# Mutating a nanobody against a Panagrolaimus DUF4440 protein

The target is a DUF4440 domain-containing protein from Panagrolaimus.

Target sequence: MKYFVAKDAKGLTSLYHPDAVLIHQGKWCVYGTDEILKKNEEIVNMTWDFDLEEVSTEGTGDGKFVIHKSNFTGKSDPNKKGWFAQIYMKGDDGKFLIVHDIFNM

Starting nanobody, numbered sequentially rather than by an antibody scheme: QVQLQESGGGLVQAGGSLRLSCAASGRIPSIDAMGWYRQAPGKERELVATIDFDGDPNYADSVRGRFTIARDNAKNTVYLQMNSLNPEDTAVYYCNAEIQFGFRGYSYDYWGQGTQVTVSS

Here is the predicted structure of the unmutated complex.
Amino acid sequence: MKYFVAKDAKGLTSLYHPDAVLIHQGKWCVYGTDEILKKNEEIVNMTWDFDLEEVSTEGTGDGKFVIHKSNFTGKSDPNKKGWFAQIYMKGDDGKFLIVHDIFNM
Amino acid sequence: QVQLQESGGGLVQAGGSLRLSCAASGRIPSIDAMGWYRQAPGKERELVATIDFDGDPNYADSVRGRFTIARDNAKNTVYLQMNSLNPEDTAVYYCNAEIQFGFRGYSYDYWGQGTQVTVSS
């Protein structure tokens, strides 16, 4: 398992479908890549310090959707832990984009 | 879970050719990059070639001009055509797939079990 620190909010946002939603469970929800970009601009200014554990990656029988779930734990603070779940949708070019992204921490 | 299955390894005489294949199985999203790495006895694993989703390749200097990487996105399969093989190419070749899941720029690397390539003089 490997990670990288993205300093490119546009690059991170390019993983999302234009109609995607990004949800911090119990806190806030934003719709669309303009609002998601604003959240990603905040995220790229943060230092990455989490360990990730893949829980599952499963697709639908028609091959058009994938559900990915992972847990994360802070390397410096084990009380900073949570999970995320993402639904990917296959586009016309065969590339999957995130249409639904929810996390809790 | 993503699983990688390599095939196409074996014994070949110097100057010969082999074609490696690796298919990623499972119901997975787009694979950002696929590639081949190799490890000879007593050496560290080293990059051979990578190819991104758009088909743009990158090669180690030691194989440039002799090896060609290609991918089939519909089959989640990567190929390595190895020409003009020499004994220094003898190694276990490992398939790699990288999938970015979007969480704060993190990605996962997946590895195959490896396939032996032996080049005799």

Every structure and outcome here is a computational prediction, untested by experiment.

## Ser30→Glu

In the binder's CDR1, Ser30 rests against target Lys95 and hydrogen-bonds to the backbone of Phe96. With glutamate there, the variant comes out behind the starting design in the prediction. It has no reliable pose, but glutamate may be unable to replace serine's short backbone contact.

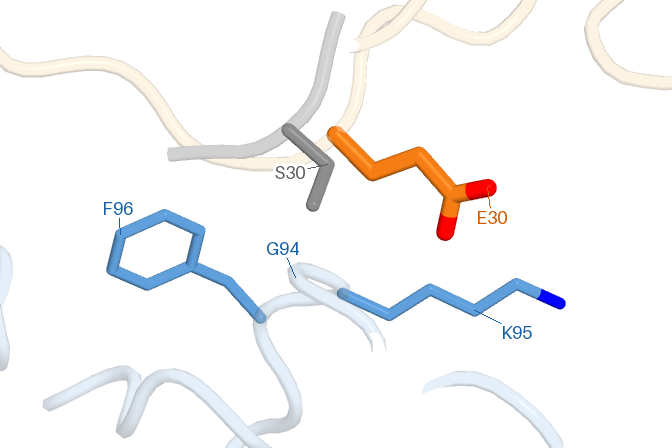
Ser30→Glu, with the old side chain in gray, the new one in orange and target Gly94, Lys95 and Phe96 in blue. Only one of the repeated predictions is pictured each time, with dashes for its possible hydrogen bonds; only those that persist from model to model count as bonds in the text.

## Phe103→Ser

The binder's Phe103, in CDR3, lies against target Phe72 and Phe84. Serine puts the design behind. No dependable complex emerges, though a small polar side chain is probably a poor match for these aromatic neighbors.

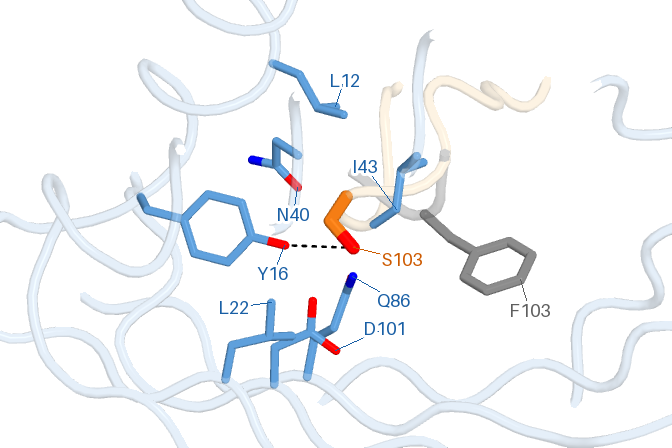
Phe103→Ser, with target residues including Leu12, Tyr16, Leu22 and Ile43.

## Ser107→Lys

Ser107 in CDR3 only grazes target Lys2, Tyr3 and Phe4. The lysine variant comes out about level and is not kept. Lysine just brushes target Lys2 and Tyr3, suggesting that its extra length and charge find little use.

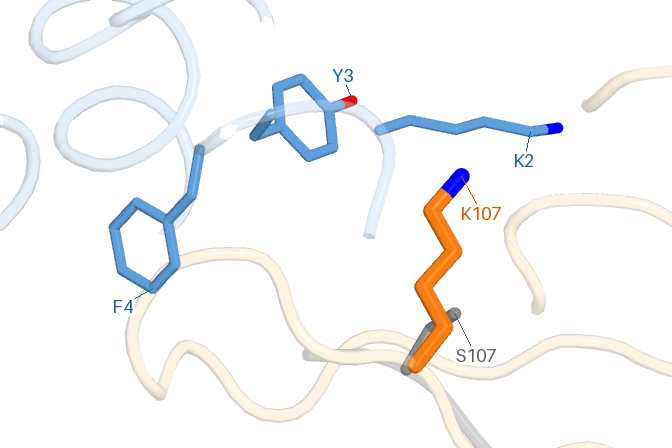
Ser107→Lys beside target Lys2, Tyr3 and Phe4.

## Ile28→Phe, Gly102→Leu and Tyr110→Leu

Ile28 in CDR1 skims target Thr57, Val66 and Phe96. In CDR3, Gly102 sits loosely by target Leu12, Leu15 and Tyr16, while Tyr110 hydrogen-bonds to target Glu54. Together, the mutations land far behind in the prediction, with no trustworthy pose. Crowding at 102 or the missing hydroxyl at 110 could contribute, but their effects cannot be separated.

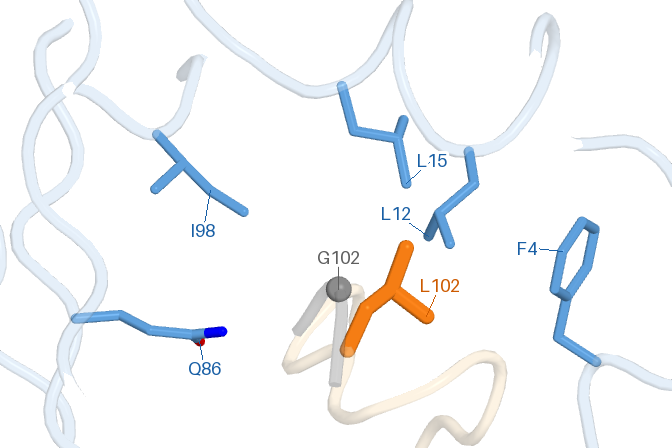
Gly102→Leu among target Phe4, Leu12, Leu15, Gln86 and Ile98.

## Arg27→Tyr

CDR1's Arg27 touches target Gly59, and their backbones share a hydrogen bond. Tyrosine comes out behind. It contacts target Gly59 and Val66, but the backbone bond disappears, as does the one from binder Ser30 to target Phe96. The added packing apparently fails to make up for a less well anchored loop.

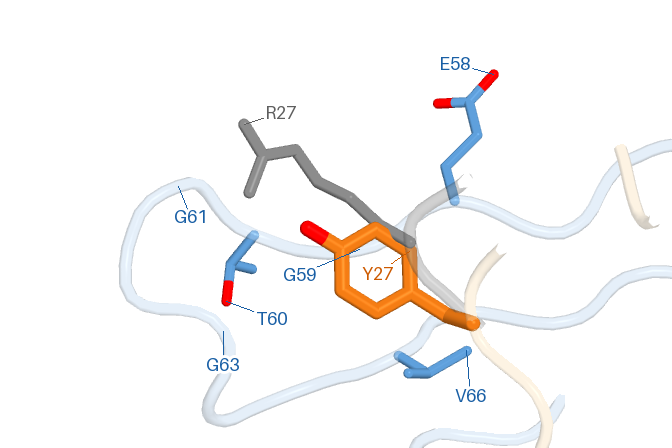
Arg27→Tyr, with target residues including Glu58, Gly59 and Val66.

## Pro29→Ile, Phe53→Ser and Gly105→Met

Pro29 in CDR1 nestles against target Val66, Tyr88 and Phe96, and Phe53 in CDR2 leans on target Lys95. Gly105 in CDR3 lightly meets target Phe4, Ala6 and Leu12. This combination falls far behind, leaving the starting design as the current lead. There is no reliable pose to inspect, although replacing both a rigid proline and a flexible glycine could reshape the loops.

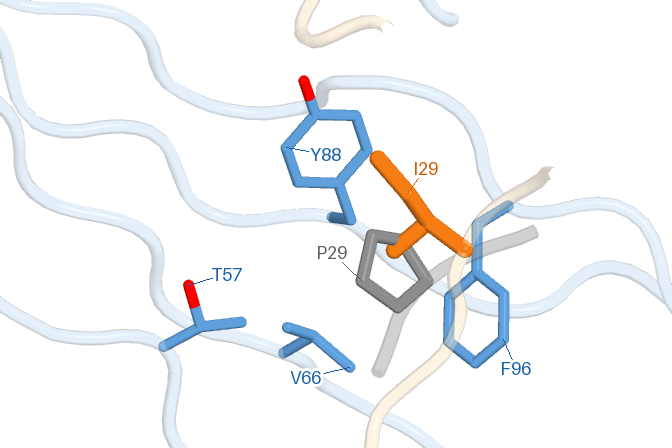
Pro29→Ile with target Thr57, Val66, Tyr88 and Phe96.

## Ile28→Tyr, Phe101→Tyr and Asp109→Trp

Binder Ile28 has only glancing contacts. In CDR3, Phe101 sits against target His68 and Tyr88, and Asp109 against target Lys2. The variant comes out ahead in the prediction and becomes the current lead, carrying all three mutations forward.

Tyr28 remains peripheral. Tyr101 keeps the old contacts, adds target Phe84 and uses its backbone to hydrogen-bond with target Gln86 and Tyr88. Trp109 pairs backbones with target Lys2, and binder Tyr108 gains a bond to the backbone of target Glu54. A better seated CDR3 is a plausible reason, though this variant cannot single out one mutation.

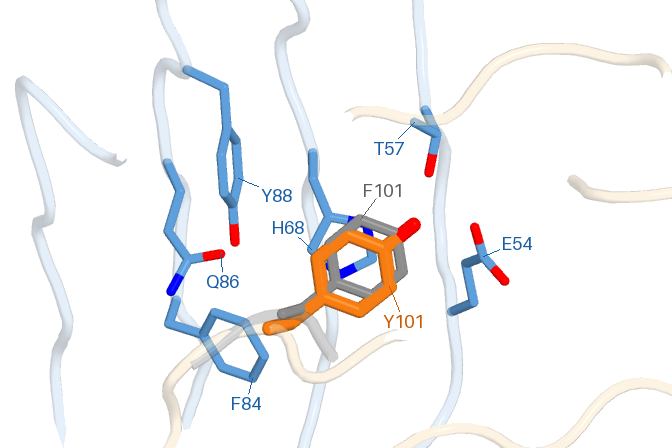
Phe101→Tyr, with target residues including His68, Phe84, Gln86 and Tyr88.

## Asp32→Met, Tyr106→Phe and Tyr108→Leu

Asp32 in CDR1 grazes target Leu15. Both CDR3 tyrosines pack around target Tyr3 and Leu52, with Tyr106 hydrogen-bonding to target Asp49 and Phe50, and Tyr108 to target Glu54 and Ser70. The prediction places this variant behind the current lead. Met32 finds no lasting contact, while Phe106 and Leu108 retain hydrophobic contacts but lose the hydrogen bonds. The tyrosine hydroxyls may therefore matter.

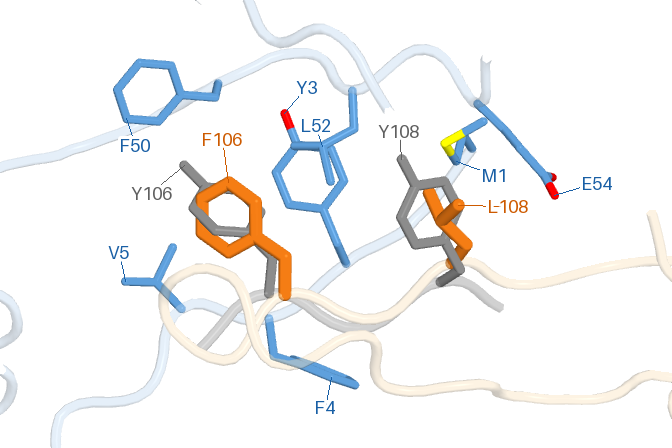
Tyr106→Phe and Tyr108→Leu, with target residues including Tyr3, Phe50, Leu52 and Glu54.

## Arg104→Leu

Arg104 in CDR3 lies along target Ile43 and Phe50. Leucine finishes roughly even, so arginine stays. Leu104 keeps both contacts and adds target Trp48, while binder Phe103 loses target Phe50 and Leu52. Position 104 seems to rely more on nonpolar packing than on charge.

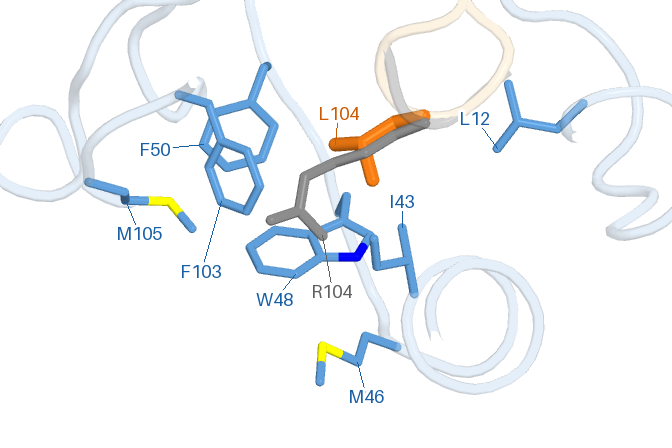
Arg104→Leu, with target residues including Ile43, Trp48 and Phe50.

## Phe53→Trp, Tyr101→Arg and Phe103→Met

Binder Phe53 touches target Lys95, while binder Tyr101 and Phe103 cover a largely aromatic surface that includes target Phe50, His68, Phe72, Phe84 and Tyr88. The variant comes out far behind. Trp53 adds target Gly94, but Arg101 makes only faint contact, and Met103 holds just target Phe72 and Phe84. Lost aromatic packing in CDR3 is a likely cause.

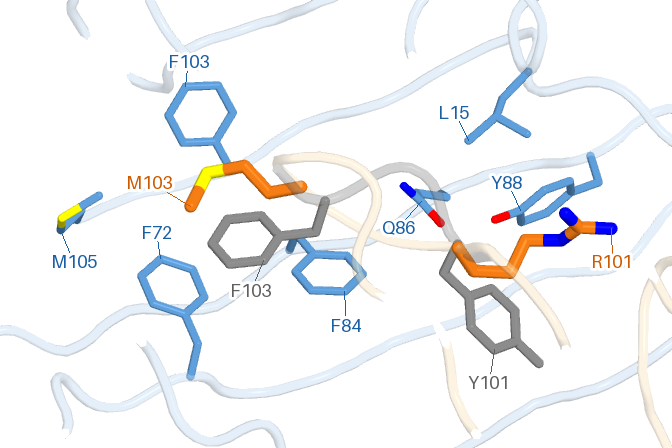
Tyr101→Arg and Phe103→Met, with target residues including Phe72, Phe84 and Tyr88.

## Phe53→Leu, Tyr106→Val and Tyr110→Leu

Here aliphatic side chains replace three binder rings: Phe53 by target Lys95, Tyr106 against target Tyr3, Val5, Phe50 and Leu52, and Tyr110 bonded to target Glu54. The result is far behind in the prediction, and the binder cannot be placed with confidence. Reduced packing and missing hydroxyls could both play a part.

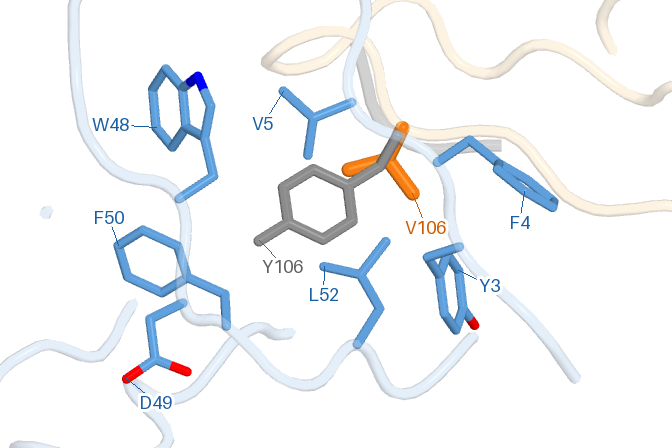
Tyr106→Val, with target residues including Tyr3, Val5, Phe50 and Leu52.

## Ser107→Gly

In the current lead, Ser107 forms a backbone-to-backbone hydrogen bond with target Phe4. Removing its side chain brings the design out ahead, and glycine is kept.

The bond survives, and new contacts appear: binder Glu98 meets target Phe4, binder Phe103 meets the target's own Phe103, and framework Trp111 bonds to the backbone of target Met1. Binder Tyr101 gives up its bond to target Tyr88, and binder Phe103 leaves target Leu52. Glycine's flexibility may help CDR3 settle along the target's N-terminal strand.

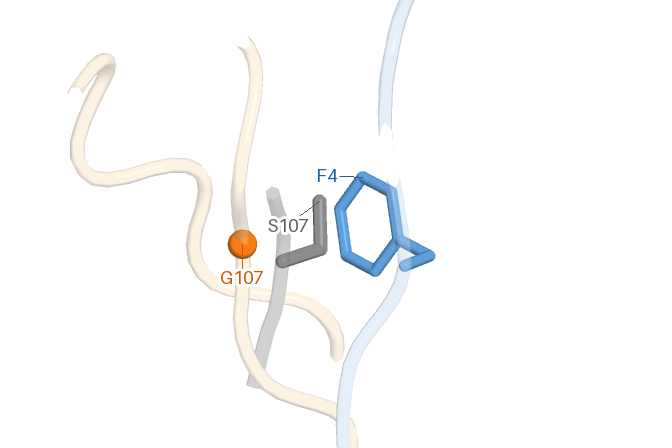
Ser107→Gly beside target Phe4.

## Tyr101→Phe, Gly102→Asp and Tyr106→Pro

Binder Tyr101 contacts target His68, Phe84 and Tyr88, and Gly102 skims target Leu12 and Tyr16. Binder Tyr106 packs broadly and bonds to the backbones of target Trp48 and Phe50. This variant drops far behind, without a credible pose. Proline might distort the backbone beside the target's strand, and aspartate might bury a charge, but neither is tested alone.

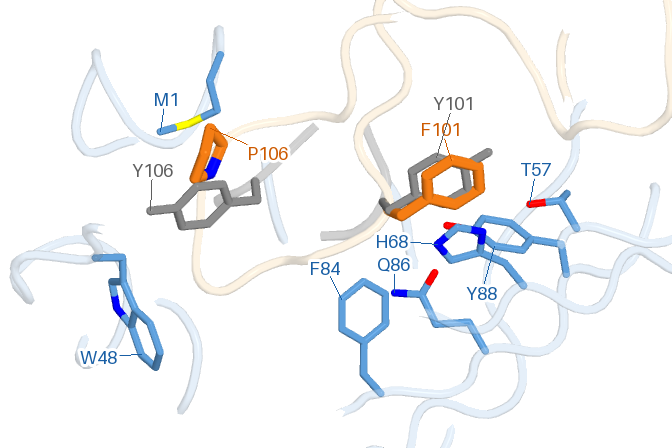
Tyr101→Phe and Tyr106→Pro, with target residues including Trp48, His68, Phe84 and Tyr88.

## Phe53→Gln, Tyr101→Gly and Tyr110→Trp

These mutations affect the binder's Phe53 at target Lys95, its Tyr101 at target His68, Phe84 and Tyr88, and its Tyr110 at target Glu54. The prediction puts them far behind and offers no dependable complex. Removing the ring at 101 could leave a cavity, although the other changes may also hurt.

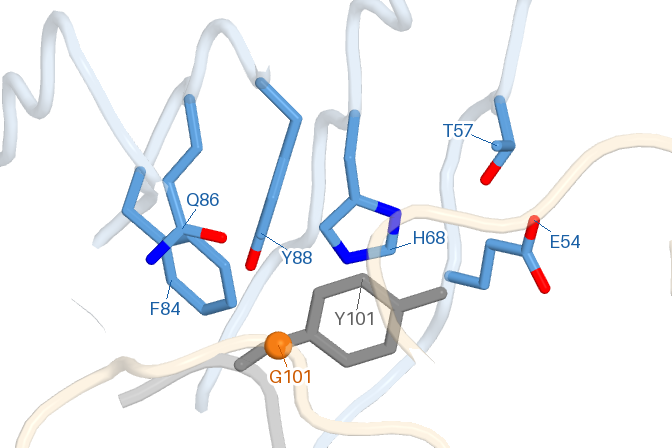
Tyr101→Gly, with target residues including His68, Phe84, Gln86 and Tyr88.

## Phe53→Ile, Gly107→Ser and Tyr110→Asn

Binder Phe53 rests on target Lys95, Gly107 pairs with target Phe4, and Tyr110 bonds to target Glu54. The variant ends up far behind the current lead. Neither Ile53 nor Asn110 keeps a stable contact, Ser107 loses the backbone pairing, and binder Ser30 loses its bond to target Phe96. The interface appears to loosen in several places at once.

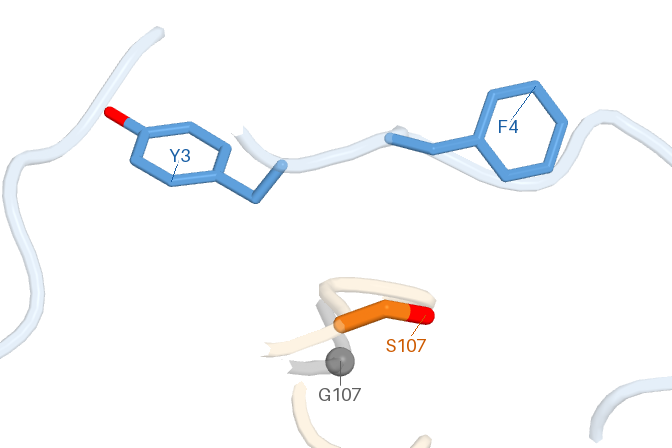
Gly107→Ser beside target Tyr3 and Phe4.

## Gly102→Asn

The binder's Gly102 only brushes target Leu12, Leu15, Tyr16 and Gln86. Asparagine comes out ahead in the prediction and joins the current lead. It packs against target Leu12 and hydrogen-bonds to target Tyr16 and Asn40, while binder Gln100 gains contact with target Phe4. A compact, neutral amide seems to fill spare room and satisfy polar groups that glycine cannot reach.

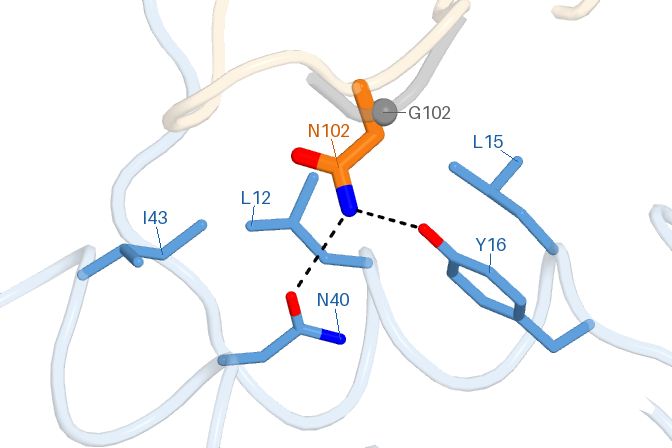
Gly102→Asn among target Leu12, Leu15, Tyr16, Asn40 and Ile43.

## Tyr108→Glu

Binder Tyr108 lies against target Leu52 and Glu54, bonding to the latter's backbone and to target Ser70. Glutamate alone sends the design far behind. No reliable pose remains, but losing the ring while bringing a negative charge near target Glu54 is a plausible explanation.

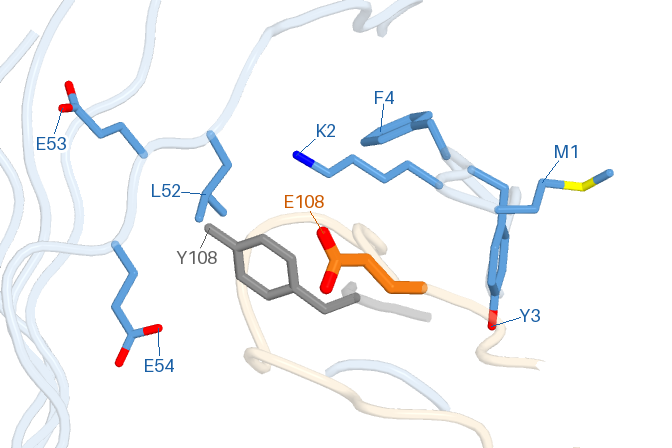
Tyr108→Glu, with target residues including Tyr3, Leu52, Glu53 and Glu54.

## Arg27→Glu, Asn102→Gly and Tyr106→Leu

Binder Arg27 now touches target Thr57, Asn102 bonds to target Tyr16 and Asn40, and Tyr106 spans target Tyr3, Val5, Trp48, Phe50 and Leu52. Changing all three leaves the variant far behind. Glu27 finds target Glu58 and the backbone of Gly59, but positions 102 and 106 lose their hydrogen bonds, and Leu106 reaches only target Val5 and Leu52. The CDR3 losses probably outweigh any gain in CDR1.

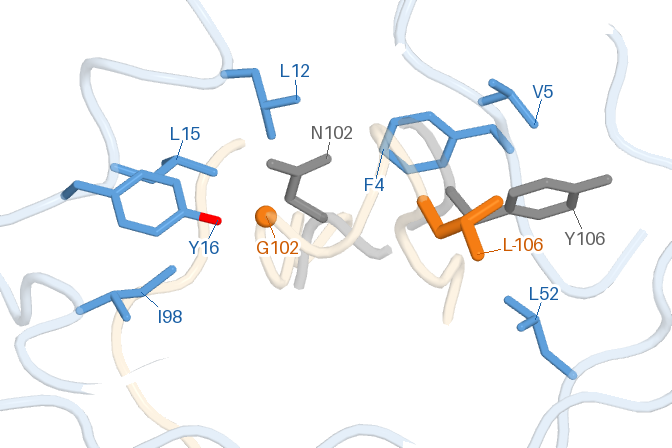
Tyr106→Leu and Asn102→Gly, with target residues including Val5, Leu12, Tyr16 and Leu52.

## Trp109→Asp

Binder Trp109 covers target Met1 and Phe4 and pairs backbones with target Lys2. Restoring the original aspartate comes out far behind in the prediction. Asp109 holds no steady contact, binder Gln100 loses target Leu12 and Leu15, and binder Asn102 loses its bond to target Asn40. The large indole ring likely helps position the rest of CDR3.

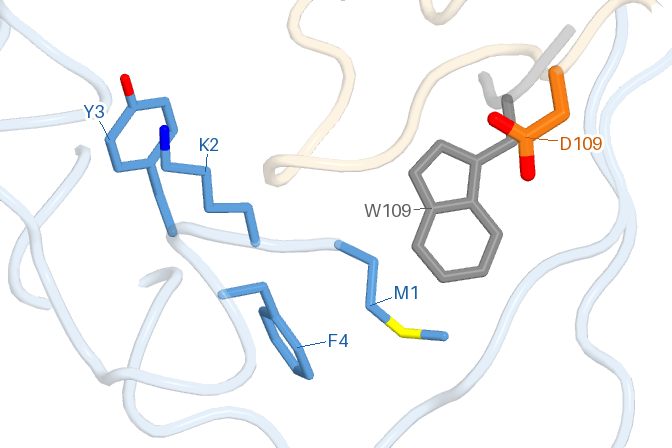
Trp109→Asp beside target Met1, Lys2, Tyr3 and Phe4.

## What this target wants from a binder

The best design carries Ile28→Tyr, Phe101→Tyr, Gly102→Asn, Ser107→Gly and Asp109→Trp. It comes out far ahead of the start, with a confidently predicted interface.

Final sequence: QVQLQESGGGLVQAGGSLRLSCAASGRYPSIDAMGWYRQAPGKERELVATIDFDGDPNYADSVRGRFTIARDNAKNTVYLQMNSLNPEDTAVYYCNAEIQYNFRGYGYWYWGQGTQVTVSS

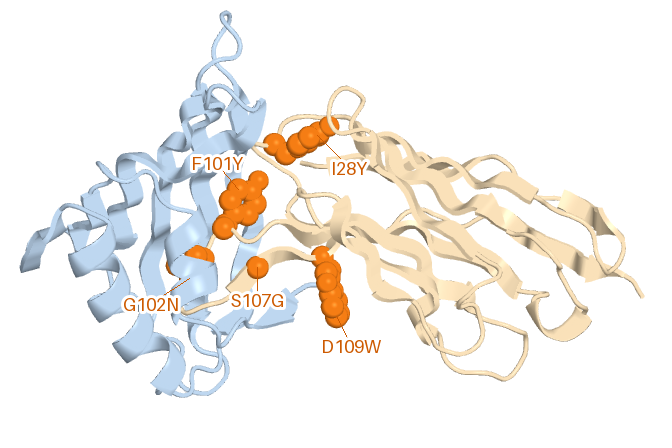
The final complex, with the target in pale blue, the binder in pale orange and the side chains that differ from the start as orange spheres.

The predictions favor an aromatic CDR3 whose backbone, at positions 105, 107 and 109, pairs with target Ala6, Phe4 and Lys2. Single mutations support phenylalanine at 103 against the target's phenylalanine cluster, tyrosine at 108 for packing and hydrogen bonds, and tryptophan at 109 over the target's N-terminus. They also favor glycine at 107 and asparagine at 102, while 104 accepts either arginine or leucine.

Binder Tyr101, Tyr106, Tyr110, Pro29 and Phe53 look worth keeping, though that evidence comes from combined mutations, and Tyr28 may simply be a passenger. In CDR1, the predictions prefer arginine to tyrosine at 27 and serine to glutamate at 30. Above all, they argue against trading CDR3's rings for small or charged side chains, or disturbing its backbone pairing with the target.